Student: How does the starting design sit on its target, a PilZ domain-containing protein from Reinekea?

Target: MDDDQRQHPRTPIKMIVQMTLDQGQGLRVETRDISNGGIGIHRPTTPVTDWCVGMKVQAKIVGLPIEGPELTLSVVNISAARIGLKIL

Starting nanobody, numbered sequentially: QVQLVESGGGSVQAGGSLRLSCAASGSSYQIVVSGWFRQAPGKEREGVAALWIIIGRFYYADSVKGRFTVSLDNAKNTVYLQMNSLKPEDTALYYCAARAVRKDPGGRPVLMDYWGQGTQVTVSA

A model of the two together, with the target as the first chain:
Amino acid sequence: MDDDQRQHPRTPIKMIVQMTLDQGQGLRVETRDISNGGIGIHRPTTPVTDWCVGMKVQAKIVGLPIEGPELTLSVVNISAARIGLKIL
Amino acid sequence: QVQLVESGGGSVQAGGSLRLSCAASGSSYQIVVSGWFRQAPGKEREGVAALWIIIGRFYYADSVKGRFTVSLDNAKNTVYLQMNSLKPEDTALYYCAARAVRKDPGGRPVLMDYWGQGTQVTVSA
């Protein structure tokens, strides 16, 4: 169990996030979990970018009746199935 | 089951202030986001302000930024909308709404939407 779950409790929840990459490309991903400090997403199976730690993306939670905030996220870990993103 | 009860609506003159309350009751849920929508006669319902509780972030419509503030009282399980510098254009039926995570009978998390009945705000010139 990592420290993020202790300090920023993670909620296992599937929501859709619209991401905008530095070149303006849009990407929709599903969350795996969400917390006060971060978002875990399922790693896309179709490569649309080369993920790297420290990479920043803009994001908005979508598909809800209540409008989501604009977020700036930074990649903090990468695995075969999950990308961990810190909310800046 | 979550129930949302609004209060605090009423009539004020332009420039005045009102504070709306949205008390949430029920058990066994985690609120993702709670906030306020409004609908004026002849217009579509629009989002006004919200607190994204699970991520600790706020949303405000451009038309209300700097005038309206959403806040949470955890002890009372109540979300507030403080409305200052009210304008006649703010006249509307105001709805509290929340999206929460609950578990279905199989233990799987599901998102559920909840709405209050609405409280009228009328701002006279």

Tutor: It has no convincing placement. All structures and binding outcomes here are a model's computed judgments, not measurements.

Student: Would one expect R99F/R108A to bind less well than the start?

Tutor: No, far better binding is expected, and this becomes the baseline. In the binder's CDR3, Phe99 rests on target Pro65, while Ala108 makes no lasting contact. A nonpolar ring plausibly suits proline better than a charged arginine, but neither change is isolated.

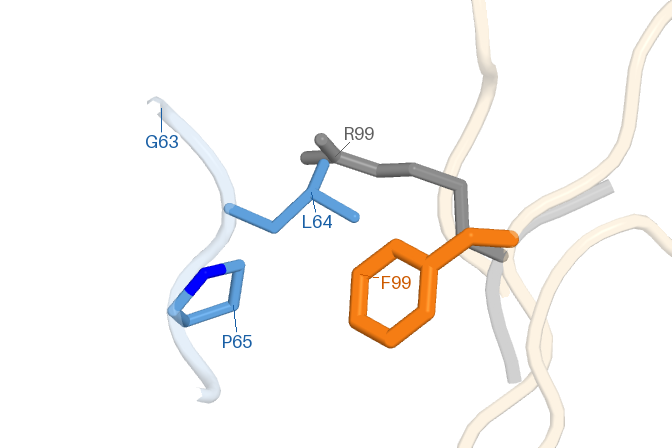
R99F beside target Gly63, Leu64 and Pro65, with the old side chain gray, the new one orange and target residues blue. Here and below, any dashes link polar atoms that lie close in one sampled model; the description keeps to bonds found in a majority of the models.

Student: Should F99I be considered a downgrade?

Tutor: No, a predicted upgrade, and it carries forward. Ile99 reaches target Leu64 and Ile66 as well as Pro65, suggesting that a branched side chain fits this greasy loop better. Binder Trp52 gains a hydrogen bond to the target's Glu67 backbone, and binder Val33 meets target Ile66, though some contacts elsewhere lapse.

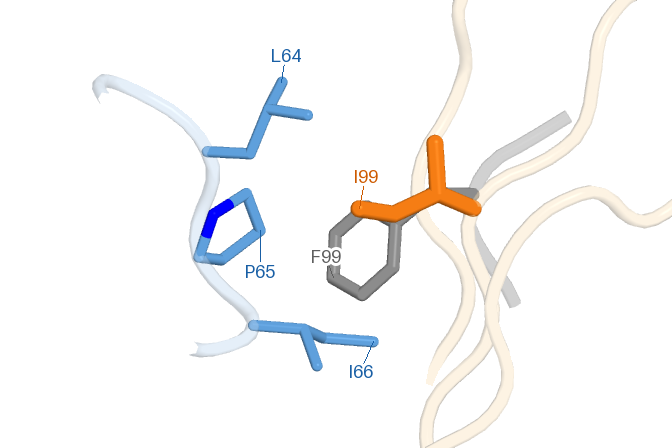
F99I with target Leu64, Pro65 and Ile66.

Student: Is R57Y/G107Y a tighter or looser binder than the baseline?

Tutor: Looser, by prediction. In CDR2, Tyr57 keeps the arginine's contact with target Pro69 but loses its hydrogen bond to the target's Leu88 backbone. CDR3 position 107 makes no consistent contact either way, so suspicion falls on 57.

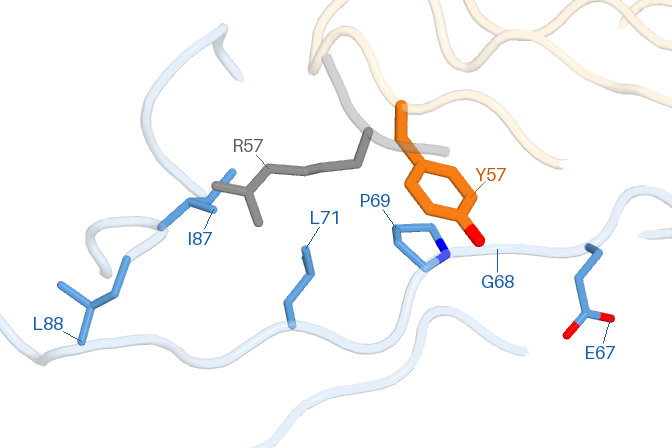
R57Y near target Pro69, Leu71, Ile87 and Leu88.

Student: Would W52T tighten or loosen the grip?

Tutor: The model has it loosening greatly, with no reliable pose left. Trp52 in CDR2 lies against target Met15, Ile61, Leu64 and the stretch from Glu67 to Pro69. Threonine is presumably much too small to replace this anchor.

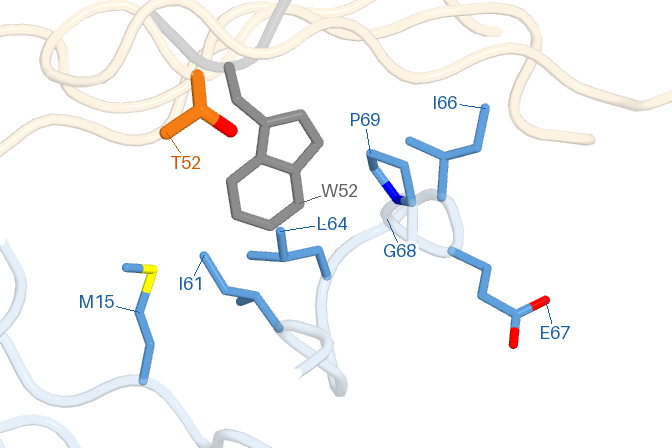
W52T among target Met15, Ile61, Leu64, Glu67 and Pro69.

Student: Does G107Y alone leave affinity intact?

Tutor: Yes, predicted affinity holds, and the baseline stays. Neither glycine nor tyrosine settles against the target, which further implicates R57Y in the earlier pair.

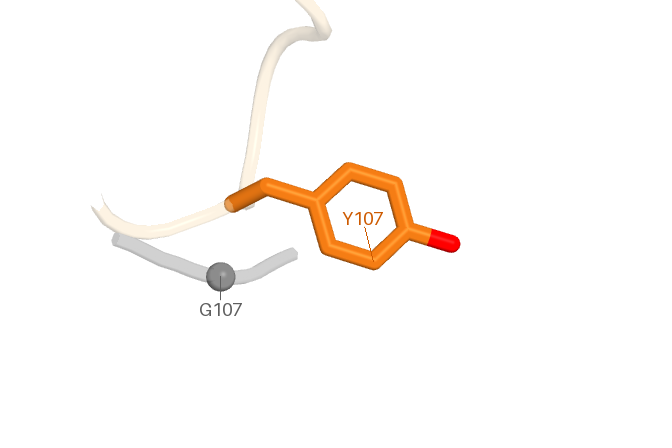
G107Y, with no target residue close enough to draw.

Student: Would Q30K be preferred over the baseline?

Tutor: No, neither is predicted to bind better. Gln30 in CDR1 only grazes target Thr11, whereas lysine hydrogen-bonds to it. That bond may be worth little because water competes for both partners.

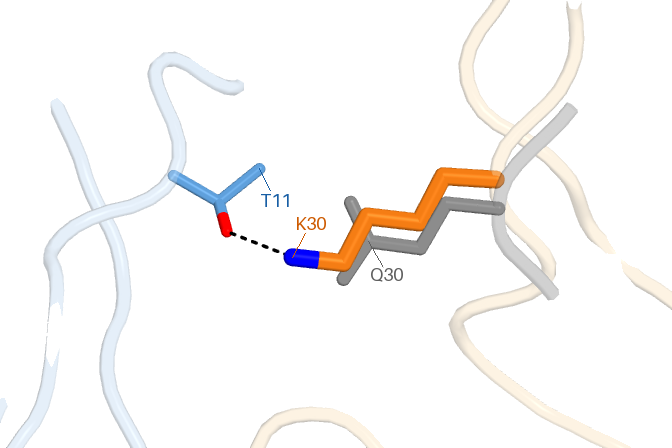
Q30K beside target Thr11.

Student: Would one expect weaker binding from I55L/R57Y?

Tutor: Yes, much weaker binding is expected. Ile55 in CDR2 sits on target Leu71 and Ile87, but leucine shifts to Ile34, Ile39 and Pro69. Tyr57 again lacks the bond to target Leu88, and binder Gly56 loses its backbone bond to target Asn36. The leucine's own share cannot be separated out.

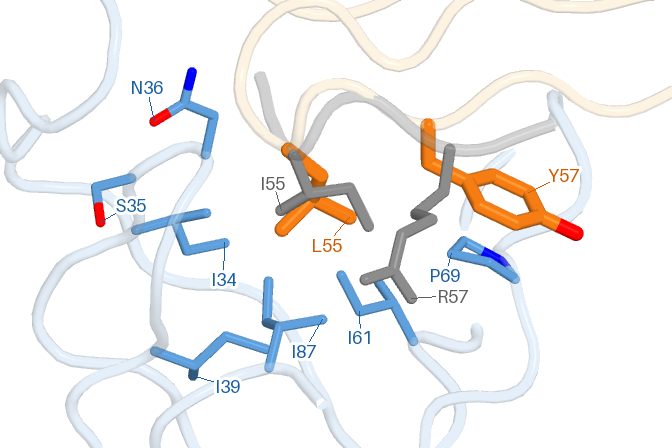
I55L/R57Y near target Ile34, Asn36, Ile39, Pro69 and Ile87.

Student: Is G35D/I99T a downgrade?

Tutor: Yes, a large predicted one. Gly35 in CDR1 hardly reaches target Ile66, while aspartate presses a charge against that nonpolar side chain. Binder Thr99 keeps target Leu64 but gives up Pro65 and Ile66. Both bring polarity to a greasy patch, so either could be responsible.

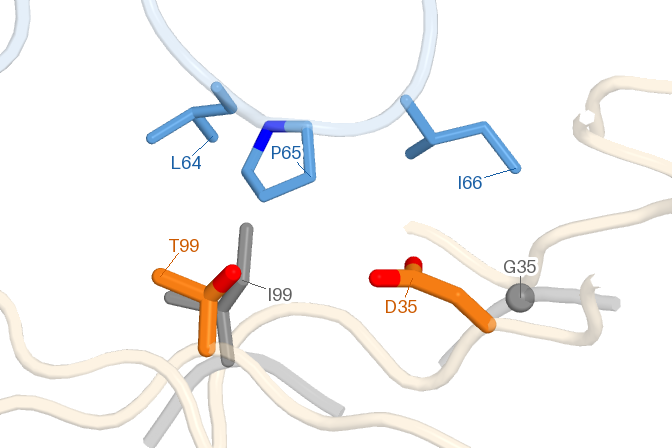
G35D/I99T with target Leu64, Pro65 and Ile66.

Student: Is R57Y by itself tighter or looser?

Tutor: Far looser, in the prediction. Target Pro69 stays in contact, but the bonds to target Leu88 and Asn36 go. Arginine's long, flexible hydrogen-bond donor probably reaches backbone that tyrosine cannot. The contacts don't explain why the loss is milder alongside G107Y.

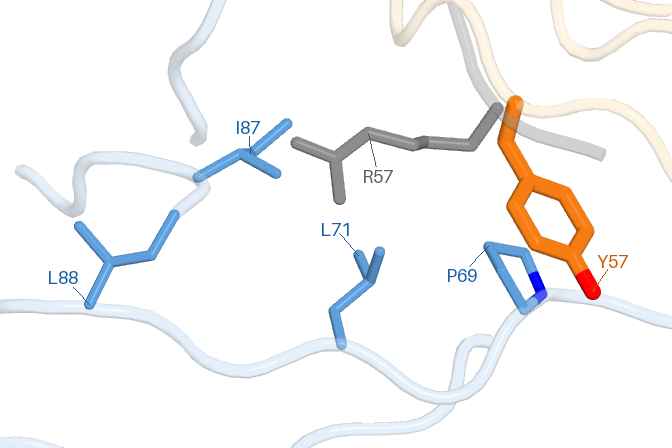
R57Y with target Pro69, Leu71, Ile87 and Leu88.

Student: What would I54R do to the grip?

Tutor: It is predicted to loosen it sharply. Ile54 in CDR2 packs against target Thr11 and Ile34 and pairs backbone to backbone with Asn36. Arginine keeps Ile34 and hydrogen-bonds to Thr11, Asn36 and the Pro9 backbone, but the backbone pairing disappears, as does binder Ile55's contact with target Leu71. The new bonds apparently cannot repay a disturbed loop.

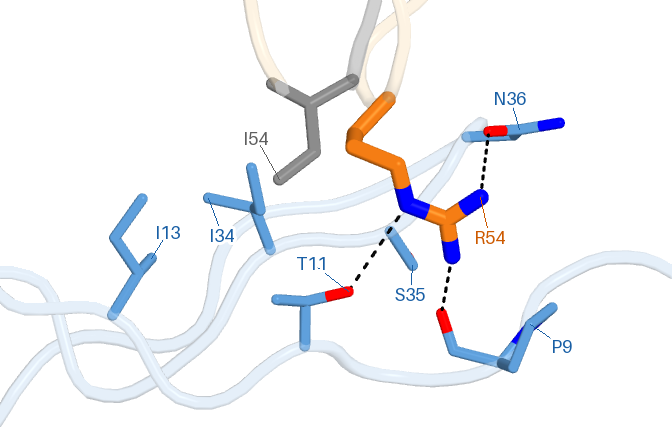
I54R near target Pro9, Thr11, Ile34 and Asn36.

Student: Does affinity survive F58S?

Tutor: Yes, computed affinity is about the same. Both side chains at this CDR2 position only brush target Pro69, so the ring seems dispensable.

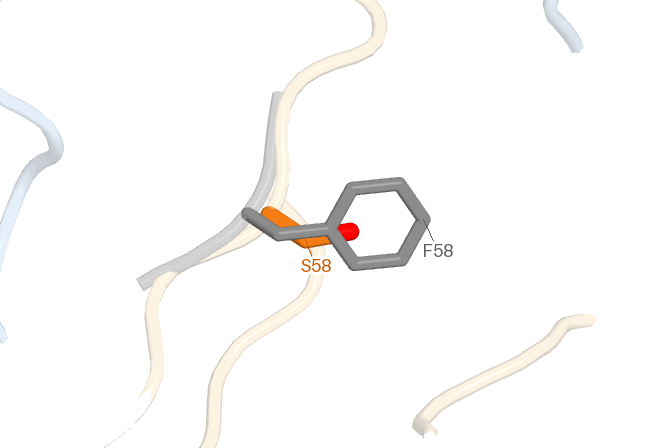
F58S, with no target residue near enough to show.

Student: Would A97F be preferred for engaging the target?

Tutor: No, the baseline is predicted to bind better. Ala97 in CDR3 touches target Ile66, and phenylalanine adds Pro65. But the surrounding contacts reshuffle: despite some gains, binder Val33 loses target Ile66 and binder Trp52 loses target Met15. The ring may be crowding its neighbours.

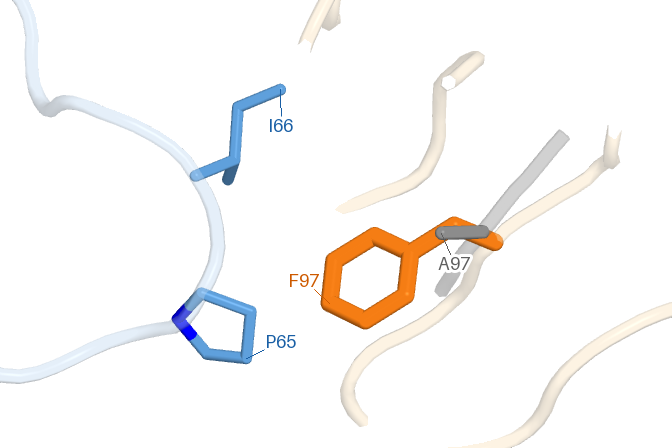
A97F beside target Pro65 and Ile66.

Student: Would one expect G107Y/P109I to bind less well?

Tutor: No, comparable binding is expected. In CDR3, Pro109 skims target Pro12, and isoleucine leans on target Ile13 instead, while Tyr107 finds no stable partner. The added packing brings no evident benefit.

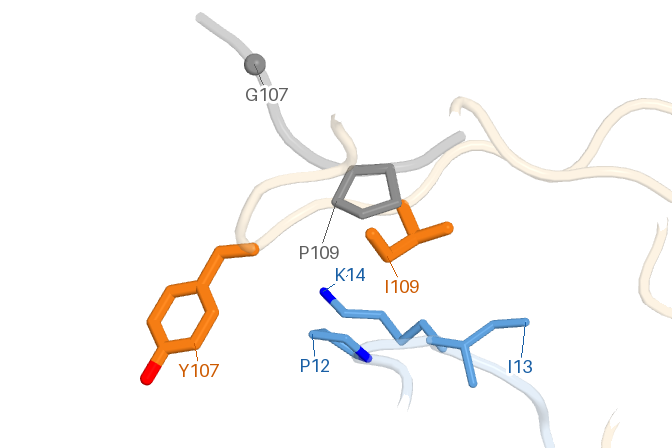
G107Y/P109I near target Pro12, Ile13 and Lys14.

Student: Should I54Q count as a downgrade?

Tutor: Yes, a predicted downgrade, though milder than arginine. Glutamine hydrogen-bonds to target Thr11 and the Pro9 backbone and touches Ile34 and Ser35, yet it too loses the backbone pairing with Asn36. Polar bonds again seem a poor trade for isoleucine's fit.

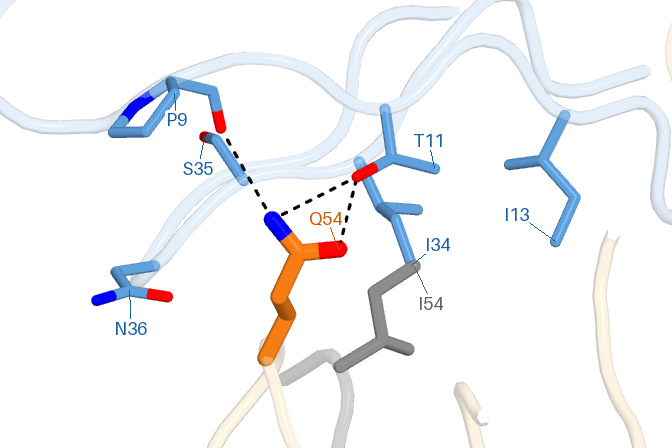
I54Q with target Pro9, Thr11, Ile34, Ser35 and Asn36.

Student: And is I54F tighter or looser?

Tutor: Looser, the model predicts. Phenylalanine preserves the pairing with target Asn36 and the contact with Ile34, but trades Thr11 for Met15, which binder Trp52 then loses. All these replacements are longer than isoleucine, so shape probably matters as well as polarity.

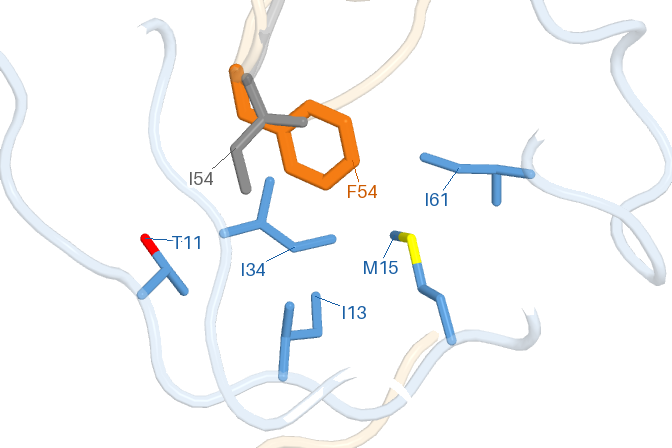
I54F among target Thr11, Met15 and Ile34.

Student: Would G56N tighten or loosen the grip?

Tutor: Likely neither, by prediction. In CDR2, glycine's backbone bond to target Asn36 gives way to a glancing touch. So losing that bond probably does not, by itself, explain the earlier declines.

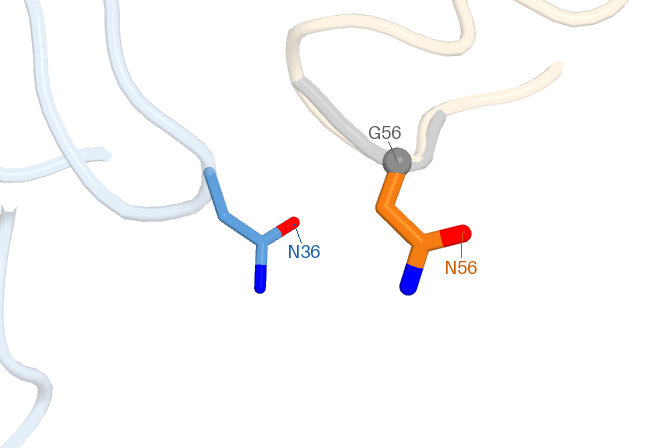
G56N beside target Asn36.

Student: Does L111G leave affinity intact?

Tutor: No, predicted affinity drops. Leu111 in CDR3 covers target Ile13 and Met15, and glycine has no side chain to do so. A new contact between binder Trp115 and target Pro65 apparently does not compensate.

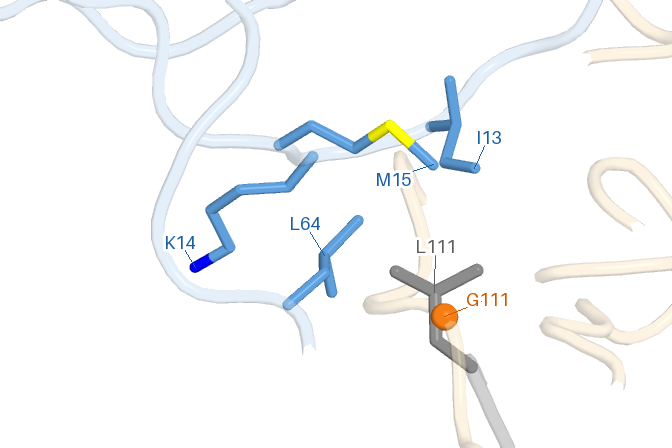
L111G near target Ile13, Lys14, Met15 and Leu64.

Student: Would G106R/P109I be preferred over the baseline?

Tutor: No, they are predicted to bind about equally. CDR3 position 106 has no regular partner before or after, and Ile109, like the proline, just grazes target Pro12. Binder Val101 loses target Ile13 without apparent cost.

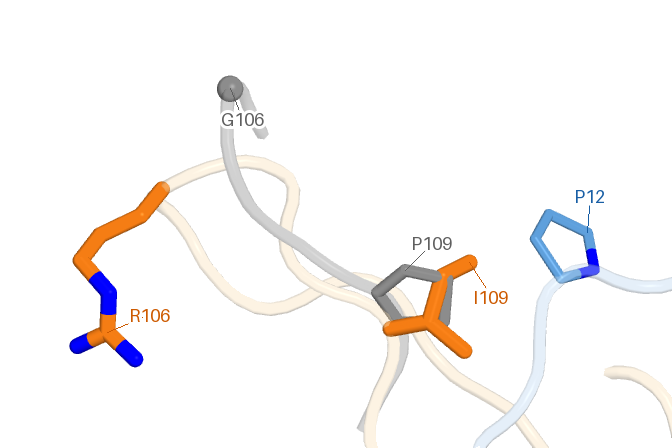
G106R/P109I near target Pro12.

Student: Would one expect I55Q/Y59K to bind less well?

Tutor: Yes, far weaker binding is expected, and no dependable pose remains. In CDR2, Ile55 loses its seat on target Leu71 and Ile87, and Tyr59 no longer lies against target Glu67. Glutamine seems ill suited to that nonpolar spot, and lysine's charge brings no rescue, but the blame cannot be divided.

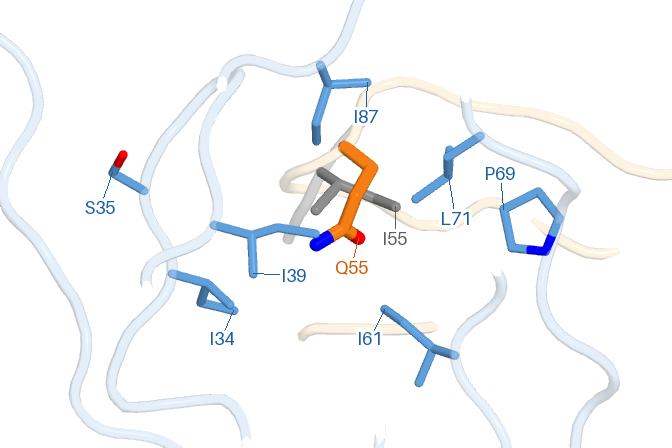
I55Q near target Ile34, Pro69, Leu71 and Ile87.

Student: Which design is best overall?

Tutor: The one carrying R99I/R108A relative to the start, with far better predicted binding and a confidently modelled interface.

Its sequence: QVQLVESGGGSVQAGGSLRLSCAASGSSYQIVVSGWFRQAPGKEREGVAALWIIIGRFYYADSVKGRFTVSLDNAKNTVYLQMNSLKPEDTALYYCAAIAVRKDPGGAPVLMDYWGQGTQVTVSA

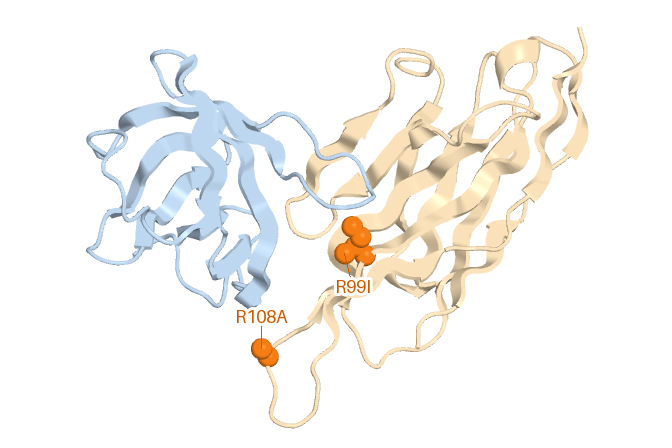
The whole final complex, target pale blue and binder pale orange, with side chains that differ from the start as orange spheres.

Student: What does this target want from a binder?

Tutor: The predictions favor closely fitted nonpolar packing. The target's Leu64, Pro65 and Ile66 suit isoleucine at binder position 99 and small alanine at 97, with binder Val33 and framework Phe37 also against Ile66. The binder's CDR2 does best with the broad Trp52 anchor, compact Ile54 on target Thr11 and Ile34, and Arg57 reaching the target's Leu88 backbone. Binder Leu111 should keep covering target Ile13 and Met15. Binder Ile55 and Tyr59 look worth keeping, though they change only in pairs.

Binder positions 30, 56, 58, 106, 107 and 109 tolerate the substitutions tried, without predicted gain. The predictions argue against shrinking 52 or 111, putting bulk at 54 or 97, placing tyrosine at 57, or trading nonpolar fit for extra polar groups.